# Substitutions in an antibody against a Streptomyces carrier domain

The target was a carrier domain-containing protein from *Streptomyces phaeoluteigriseus*, possibly just one domain of it.

Target sequence: MNVEPSLTERRLIDEVIAPLLGFAPTELDRDLTELGVDSLKILHILDEAETLFAVEFAPSDLRTNLSVAGICAIIDRS

Starting antibody Fv: VH: QVQLVESGAEVKKPGSSVKVSCKASGGSFSRAALSWVRQAPGRGLEWMGRFVARWEILNYAQNFPGRVTITADKSTSTVYMELRSLTSDDTAVYYCARWDIPSYDDVWGQGTMVTVSS VL: AIRMTQSPSTLSASVGDRVTITCRASQTTGNSLAWYQQKPGKAPKLLIYDASKLASGVPSRFSGSGSGTEFTLTISSLQPDDFATYYCQQVDSSLRETFGQGTRLEIK

Co-folded model of the target and the binder:
Amino acid sequence: MNVEPSLTERRLIDEVIAPLLGFAPTELDRDLTELGVDSLKILHILDEAETLFAVEFAPSDLRTNLSVAGICAIIDRS
Amino acid sequence: QVQLVESGAEVKKPGSSVKVSCKASGGSFSRAALSWVRQAPGRGLEWMGRFVARWEILNYAQNFPGRVTITADKSTSTVYMELRSLTSDDTAVYYCARWDIPSYDDVWGQGTMVTVSS
Amino acid sequence: AIRMTQSPSTLSASVGDRVTITCRASQTTGNSLAWYQQKPGKAPKLLIYDASKLASGVPSRFSGSGSGTEFTLTISSLQPDDFATYYCQQVDSSLRETFGQGTRLEIK
């Protein structure tokens, strides 16, 4: 069952991920590595997200699921 | 302008260790992925590992089990690669390489020749 | 670990020729593949990333294509400066990065 993206998820997708990848991912809970996003693009996404949302990701935050939803959960609890 | 300067050539005996340094200047140390790549004489490129300072992301190649340690000193913008239990098969040029996140431009160190002989 | 196999291992060609080098991965890599050029005594230089995107300053005679497990590097009209060794590299956030064994492009 697909859930509508949150406001944070929509911003991350529209302003960072889609411009970088050329498409908007629909599987928001799936790890970006499983969607074929290479390591440099993942680093780019994290860097842009820190700027856009004015947050700093801790190393421990990044040892878990690197999905759109997972990244946004980190952002929301900051 | 980003530059990577590696430590000087080394001659080592089998069974010893070597630690190669890579000092970055220009650009942001934390915003880059820095990899170690080696090349034996007349042979191809072999990826050894990657380090990203900002998030402490560290990945090692599987073909060096337990033999490679990558560390960094953020205050000096220097990354180190230590290879232990050296054999003659480890004779190679050791490169550090950096990929700039926004542009994907690559910058390489000049290479460090490590010779392992008895 | 993903194995990357390039073919041919050595290729002889003349200036003006169209050449194609193939890289095959043992497992799918999506489009996360790069191509590098290396001249003797020098560090490698990135040519292609994301299978088909030209790196900054790379001439348009270089092109890349492919996805999944099979990728190609094409030089449409070989120039004297293009005689070098070429490596493919799998760039994968969930698997270790791996280089192919290289293809040496020689003047005929």
């Amino acid at each position: 069952m697909n859930v509508e993206p949150s406001l944070t998820e929509r911003r991350l997708i529209d302003e960072v991920i889609a411009p970088l990848l050329g498409f908007a991912p629909t599987e928001l809970d799936r790890d970006l590595t499983e969607l074929g996003v290479d390591s440099l693009k993942i680093l780019h996404i994290l860097d842009e997200a820190e700027t856009l949302f004015a947050v700093e990701f801790a190393p421990s935050d990044l040892r878990t699921n690197l999905s759109v939803a997972g990244i946004c959960a980190i952002i929301d609890r900051s | 302008q980003v530059q990577l300067v590696e430590s000087g050539a080394e001659v080592k005996k089998p069974g010893s260790s070597v630690k190669v340094s890579c000092k970055a200047s220009g650009g942001s140390f934390s915003r880059a992925a820095l990899s170690w790549v080696r090349q034996a004489p007349g042979r191809g490129l072999e990826w050894m590992g990657r380090f990203v300072a900002r998030w402490e992301i560290l990945n090692y190649a599987q073909n060096f089990p337990g033999r490679v340690t990558i560390t960094a000193d953020k205050s000096t913008s220097t990354v180190y690669m230590e290879l232990r239990s050296l054999t003659s098969d480890d004779t190679a040029v050791y490169y550090c390489a950096r990929w700039d996140i926004p542009s994907y431009d690559d910058v390489w160190g000049q290479g460090t020749m490590v010779t392992v002989s008895s | 670990a993903i194995r990357m196999t390039q073919s041919p291992s050595t290729l002889s060609a003349s200036v003006g020729d169209r050449v194609t080098i193939t890289c095959r991965a043992s497992q799918t890599t999506g489009n996360s593949l790069a191509w590098y050029q290396q001249k003797p005594g020098k560090a490698p230089k990135l040519l292609i990333y994301d299978a088909s995107k030209l790196a900054s300053g790379v001439p348009s005679r270089f092109s890349g294509s492919g996805s999944g497990t099979e990728f190609t590097l094409t030089i449409s009209s070989l120039q004297p400066d293009d005689f070098a060794t070429y490596y493919c590299q799998q760039v994968d956030s969930s698997l270790r990065e791996t280089f192919g064994q290289g293809t040496r492009l020689e003047i005929k």

The site centred on a helical stretch from Ser39 to Thr51, mixing leucines with charged residues. The Gly36–Asp38 loop lay at one end, and Phe57, Pro59 and Leu62 at the other.

Antibody residues carry H: (heavy) or L: (light), target residues have no prefix, and numbering is sequential along each chain. Each step was compared with the parent, the best design up to then. All structures and binding changes were predicted by computer, not measured.

## 1. L:G30N

With L:G30N in CDR-L1, computed binding went up. Glycine had made no lasting contact, whereas asparagine hydrogen-bonded to the Gly36 backbone. Its amide probably helped tether the target loop. This variant became the parent.

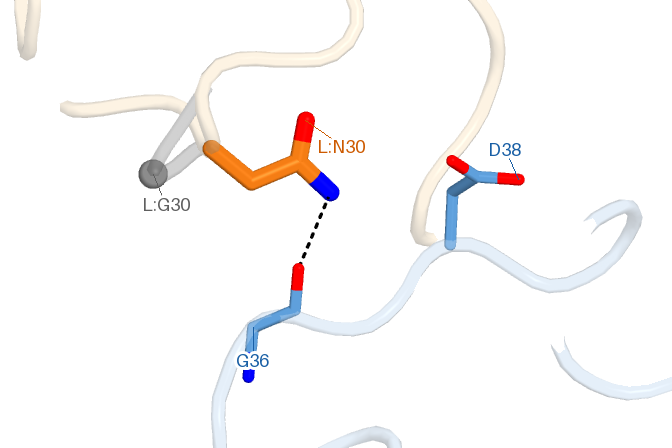
L:G30N near Gly36 and Asp38, with old side chains gray, new ones orange and target residues blue. Dashes in these pictures mark polar contacts in a single prediction; the description keeps to bonds found in a majority of the models.

## 2. H:I101L and L:D50Q

Pairing H:I101L with L:D50Q greatly reduced predicted binding. In CDR-H3, isoleucine had packed against Leu40 and His44, but leucine only grazed Leu40 and Asp47. In CDR-L2, neutral glutamine lost the salt bridge to Lys41, and relieving the repulsion from Asp38 apparently did not compensate. Either loss could have dominated, and the parent stayed.

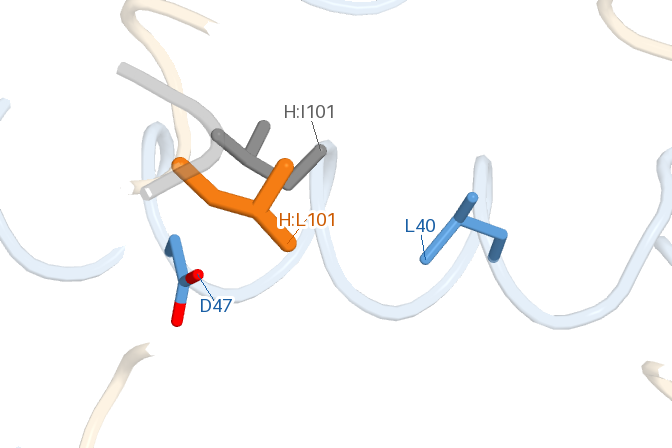
H:I101L in an overlay with Leu40 and Asp47.

## 3. L:S32Y and L:D92I

L:S32Y with L:D92I was predicted to be deleterious. In CDR-L1, serine had hydrogen-bonded to Asp38 and Lys41, while tyrosine merely packed against Lys41. L:Ile92 in CDR-L3 met Gly36, and the antibody shifted, gaining some contacts and losing others. The bulky ring may have fitted poorly here. Neither substitution was kept.

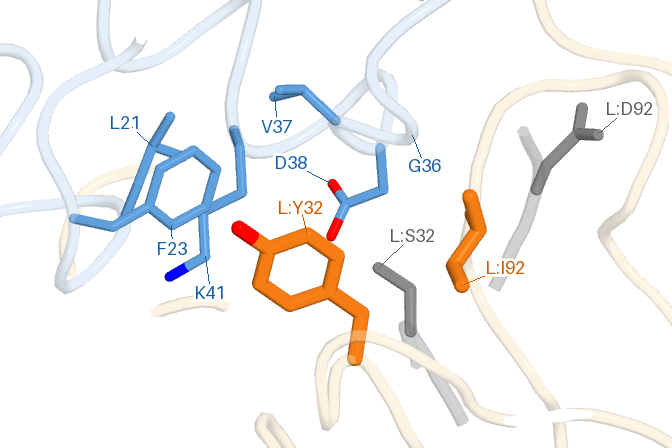
L:S32Y and L:D92I near Gly36, Asp38 and Lys41.

## 4. H:R31Y and H:E56V

The variant carrying H:R31Y and H:E56V was predicted to bind more weakly and was dropped. H:Arg31 in CDR-H1 had formed a salt bridge with Asp47, which tyrosine scarcely reached. In CDR-H2, valine packed on Pro59 as glutamate had, making the lost charge pair the likelier cause.

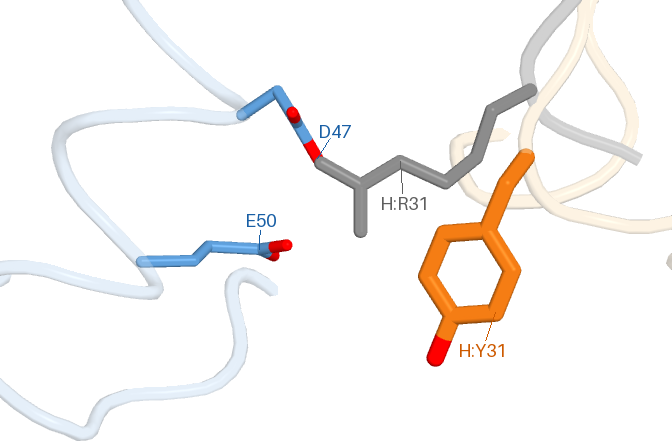
H:R31Y near Asp47 and Glu50.

## 5. H:R54S and L:S32I

After H:R54S and L:S32I, computed binding fell sharply, and the parent was retained. H:Arg54 in CDR-H2 had paired with Glu50 and hydrogen-bonded to the Phe57 backbone. Serine lacks that reach and charge, while isoleucine lacks the hydroxyl of L:Ser32. The complex could not be modelled reliably, so the new contacts were unknown.

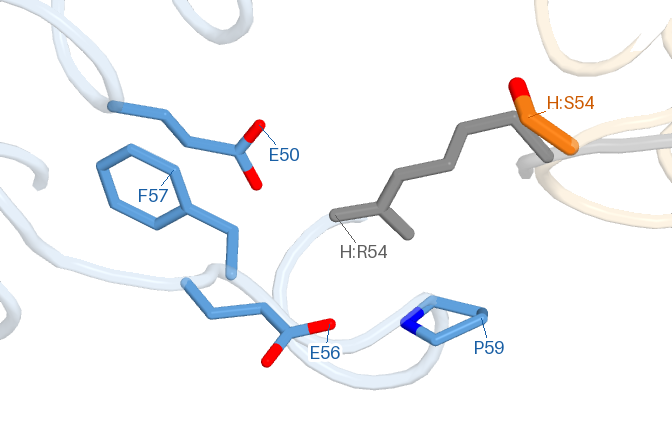
H:R54S in an overlay with Glu50, Phe57 and Pro59.

## 6. L:D92E and L:L95Y

L:D92E with L:L95Y, both in CDR-L3, was predicted to be about neutral. L:Glu92 made a backbone-to-backbone hydrogen bond with Ser39, tyrosine took over leucine's packing on Ser39, and L:Ser93 met Thr33. This edge seemed to tolerate larger side chains without rewarding them, so the parent stood.

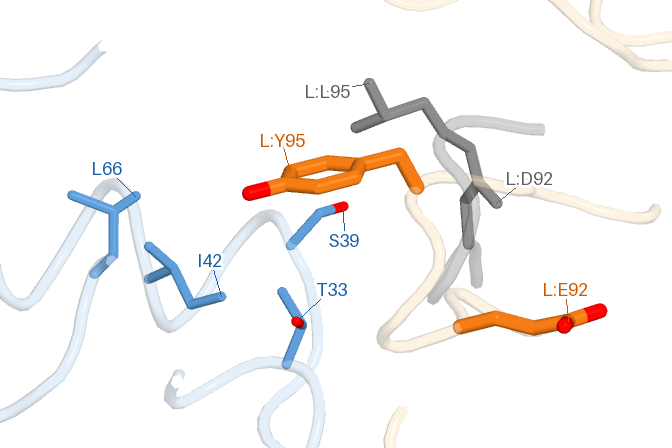
L:D92E and L:L95Y near Thr33 and Ser39.

## 7. H:R31N and H:R54F

Together, H:R31N and H:R54F were expected to reduce affinity severely and were discarded. No trustworthy pose emerged. Neither asparagine nor phenylalanine can form a salt bridge, so the antibody presumably lost its charge pairing with both Asp47 and Glu50.

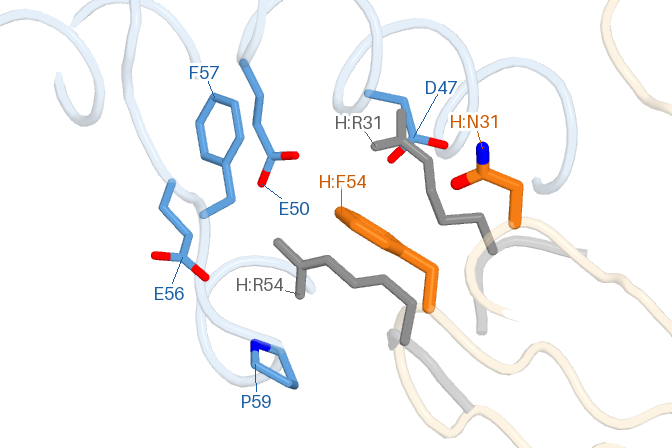
H:R31N and H:R54F in an overlay with Asp47, Glu50 and Phe57.

## 8. H:R31F and L:N30G

Computed binding went down with H:R31F and L:N30G, and neither was kept. Phenylalanine only brushed Asp47, and restoring glycine removed the bond to Gly36. L:Ser32 also lost its bond to Asp38, despite new packing on Leu40 and Thr33 elsewhere. Since the reversion undid step 1, phenylalanine's own cost was unclear.

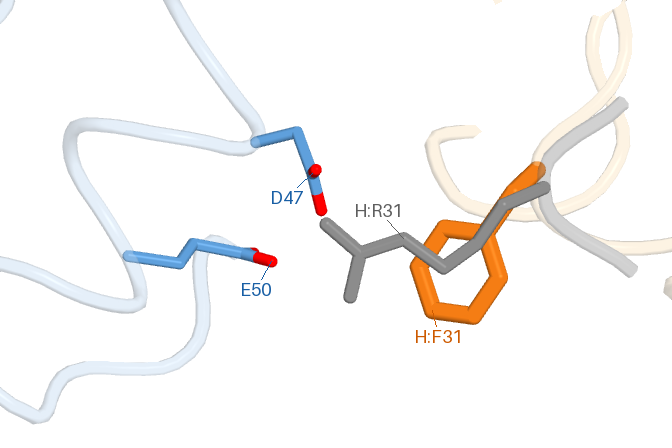
H:R31F near Asp47 and Glu50.

## 9. H:R54K and H:E56D

H:R54K with H:E56D was predicted to be strongly deleterious, leaving the parent in place. Both substitutions preserved charge, yet the pose became uncertain. Lysine may not reproduce arginine's simultaneous hold on Glu50 and the Phe57 backbone, or the shorter aspartate may have served poorly beside Pro59.

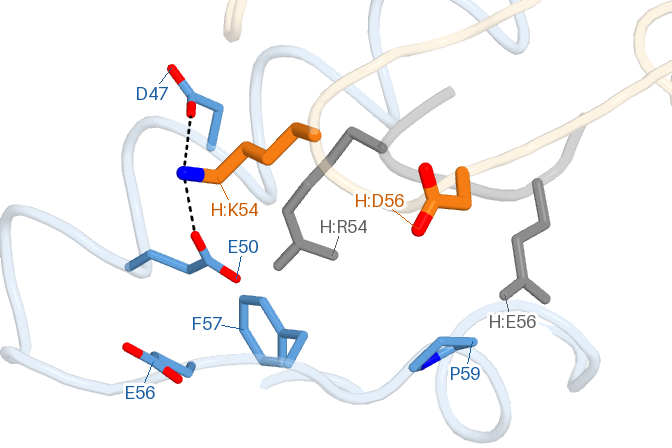
H:R54K and H:E56D near Glu50, Phe57 and Pro59.

## 10. H:E56F and L:S32A

Predicted binding was much reduced by H:E56F and L:S32A, which were rejected. Alanine could not supply serine's hydrogen bonds to Asp38 and Lys41, and phenylalanine may have been too bulky beside Pro59. Without a dependable pose, neither explanation could be checked.

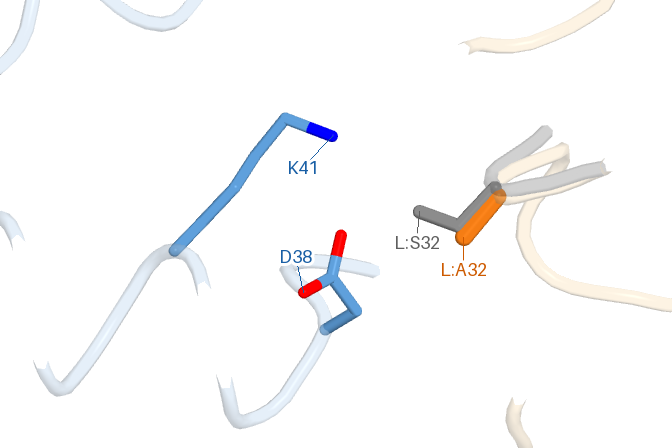
L:S32A in an overlay with Asp38 and Lys41.

## 11. H:R31S and H:A33F

With H:R31S and H:A33F in CDR-H1, the antibody was predicted to bind more weakly. Serine reduced the Asp47 salt bridge to a hydrogen bond. Phenylalanine packed on Leu40, Leu43, His44 and Asp47, far more than alanine had, but the pose moved and packing on Pro59 and Asp38 was lost. Added bulk may have displaced useful contacts. The parent remained.

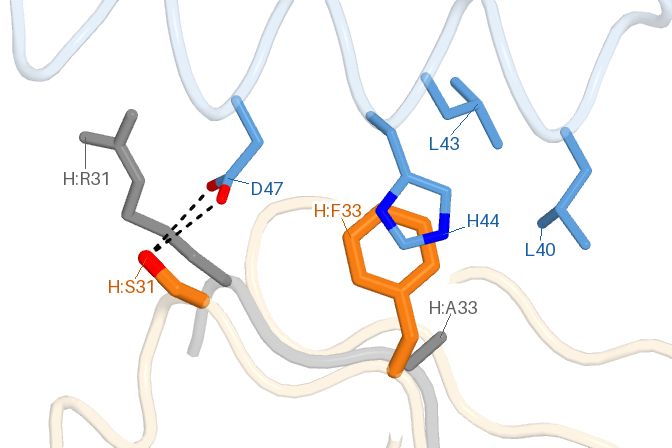
H:R31S and H:A33F in an overlay with Leu40, Leu43, His44 and Asp47.

## 12. H:I57P and L:S32N

Combining H:I57P and L:S32N sent computed binding far down, so both were dropped. H:Ile57 in CDR-H2 had covered Leu43 and Leu62. Proline might have distorted that loop, and asparagine might not have matched serine's bonding geometry, but the pose was too uncertain to tell.

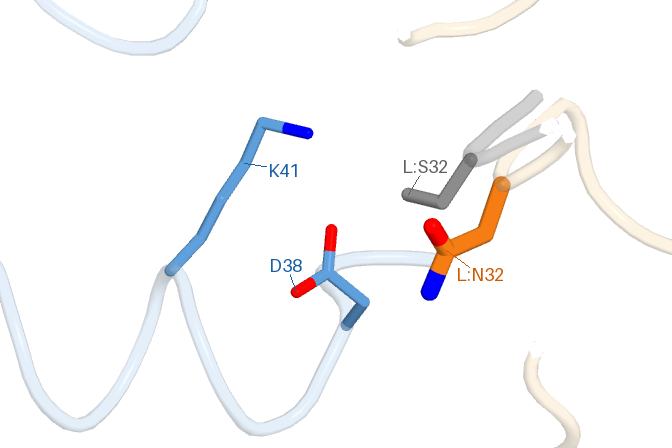
L:S32N in an overlay with Asp38 and Lys41.

## 13. L:S94D and L:L95I

L:S94D and L:L95I in CDR-L3 were together expected to enhance affinity, and this variant became the parent. Aspartate made only a glancing contact with Thr33, where serine had made none, and isoleucine gave up leucine's packing on Ser39. These contacts did not explain the gain.

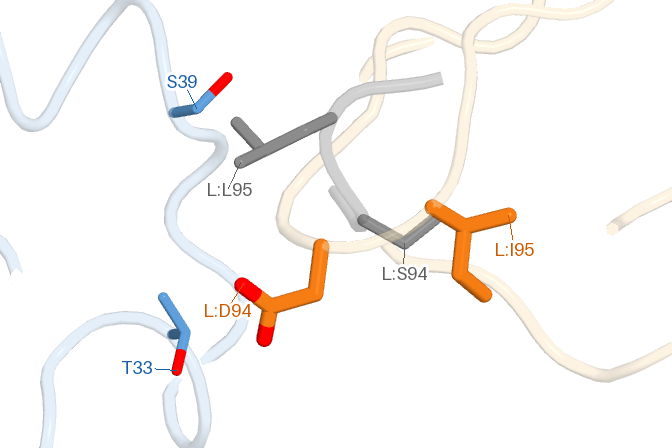
L:S94D and L:L95I near Thr33 and Ser39.

## 14. H:I57L and L:S32L

Predicted binding was reduced by H:I57L with L:S32L, and the parent was kept. H:Leu57 still touched Leu43 but no longer Leu62. L:Leu32 packed against Asp38 and Leu40 without serine's hydrogen bonds, probably a poor trade beside charged residues.

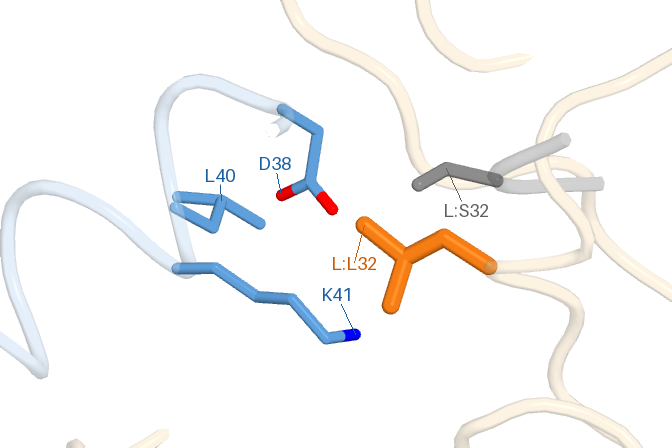
L:S32L near Asp38, Leu40 and Lys41.

## 15. L:S93H and L:D94T

L:S93H with L:D94T was predicted to be deleterious and was not retained. Histidine skimmed Thr33, Val37 and Asp38 instead of Ser39, and threonine made no stable contact. Across the interface, H:Trp55 traded Pro59 for Asp47 and Glu50, while H:Ile57 left Leu43 and Leu62. That lost hydrophobic packing may have mattered more than the local changes.

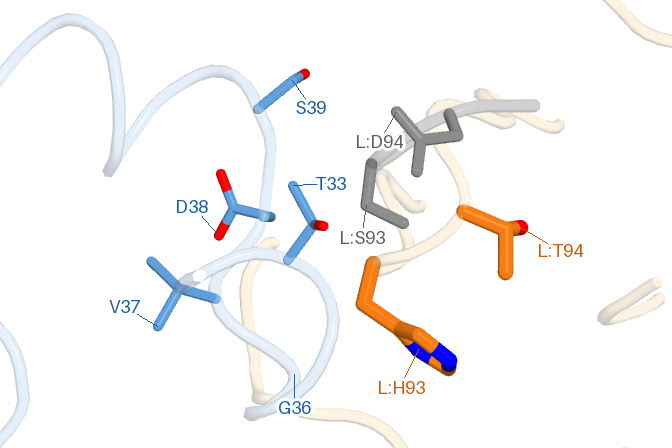
L:S93H and L:D94T near Thr33, Val37, Asp38 and Ser39.

## 16. H:W55D and L:S93Q

The H:W55D and L:S93Q variant was predicted to bind far more weakly and was set aside. No credible pose was found. H:Trp55 in CDR-H2 had covered Leu43, Leu46, Phe57, Pro59 and Leu62, whereas L:Ser93 had hardly contacted the target. Placing a small acid against that hydrophobic patch was the more plausible cause.

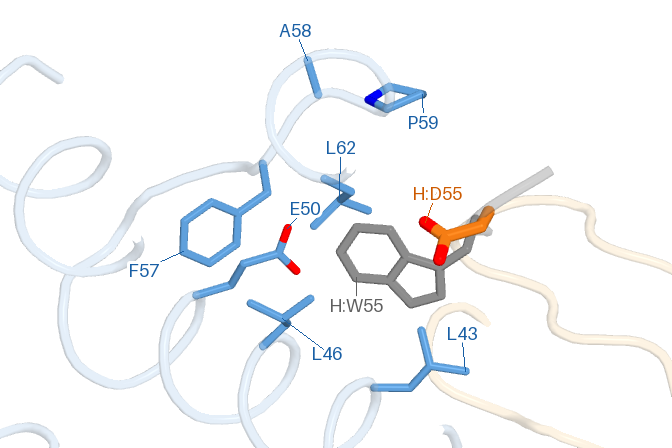
H:W55D near Leu43, Leu46, Phe57, Pro59 and Leu62.

## 17. H:V52I and H:P102R

Predicted binding improved with H:V52I and H:P102R, giving a new parent. In CDR-H3, proline had packed only on His44. Arginine kept that contact, formed salt bridges with Asp47 and Glu48, and hydrogen-bonded to Thr51 and the Asp47 backbone. H:Ile52 in CDR-H2 touched Leu43 more lightly than valine had, and H:Ile101 moved from Leu40 to Leu43. Arginine's match to the acidic helix probably drove the gain, though it was not tested alone.

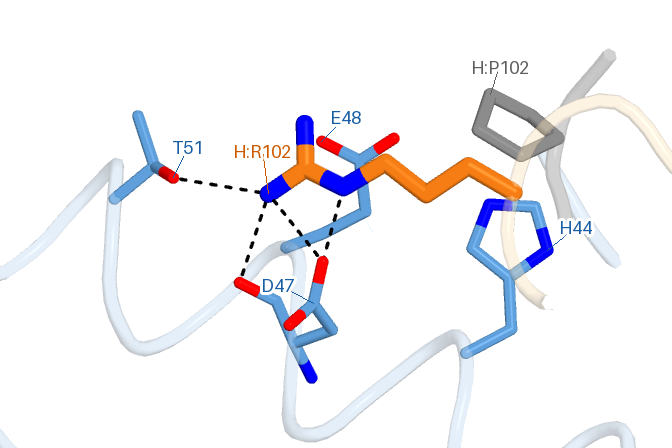
H:P102R in an overlay with His44, Asp47, Glu48 and Thr51.

## 18. H:L34Y and L:S32A

Computed binding went down with H:L34Y and L:S32A, so neither was kept. Position H:34 in CDR-H1 had no persistent target contact before or after. Alanine still packed on Asp38 but lost the hydrogen bond, a likely cost that new CDR-H2 contacts with Leu43 and Phe57 apparently did not offset.

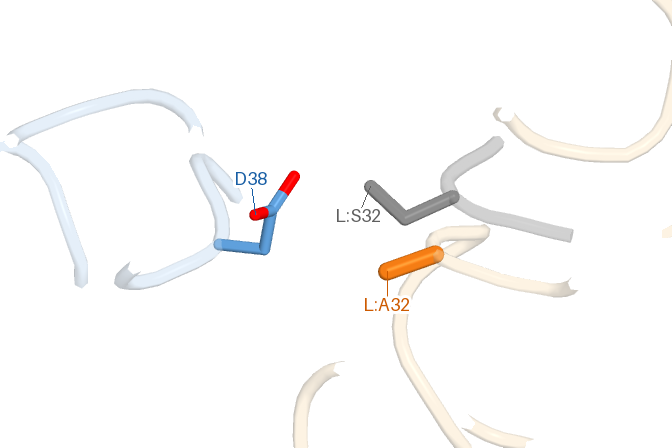
L:S32A beside Asp38.

## What the predictions favored

The best design came from step 17 and carried L:G30N, L:S94D, L:L95I, H:V52I and H:P102R. Its interface was modelled confidently, and its predicted binding was far better than the starting antibody's.

Final design: VH: QVQLVESGAEVKKPGSSVKVSCKASGGSFSRAALSWVRQAPGRGLEWMGRFIARWEILNYAQNFPGRVTITADKSTSTVYMELRSLTSDDTAVYYCARWDIRSYDDVWGQGTMVTVSS VL: AIRMTQSPSTLSASVGDRVTITCRASQTTNNSLAWYQQKPGKAPKLLIYDASKLASGVPSRFSGSGSGTEFTLTISSLQPDDFATYYCQQVDSDIRETFGQGTRLEIK

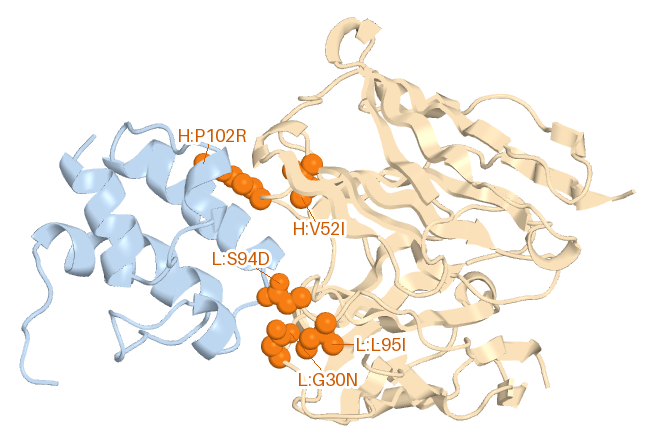
The final complex, with the target pale blue, the antibody pale orange and the changed side chains as orange spheres.

Because most substitutions came in pairs, preferences at single positions were largely inferred. The predictions favored arginines along the acidic helix: H:Arg31 at Asp47, H:Arg54 at Glu50, and H:Arg102 at Asp47 and Glu48. They favored the large aromatic H:Trp55 on the patch around Leu43, Leu46 and Phe57, supported by β-branched H:Ile57 at Leu62 and H:Ile101 at Leu43 and His44.

The Asp38 end suited polar partners: a small hydroxyl at L:32 and an acid at L:50 for Lys41. Asparagine at L:30 also helped in the predictions, although its Gly36 bond was not among the final contacts.

The changes to avoid were replacing H:Arg31 or H:Arg54, even the latter with lysine, putting an acid at H:55, swapping H:Ile57 or H:Ile101 for leucine, and replacing L:Ser32. Every variant containing one of these had weaker predicted binding.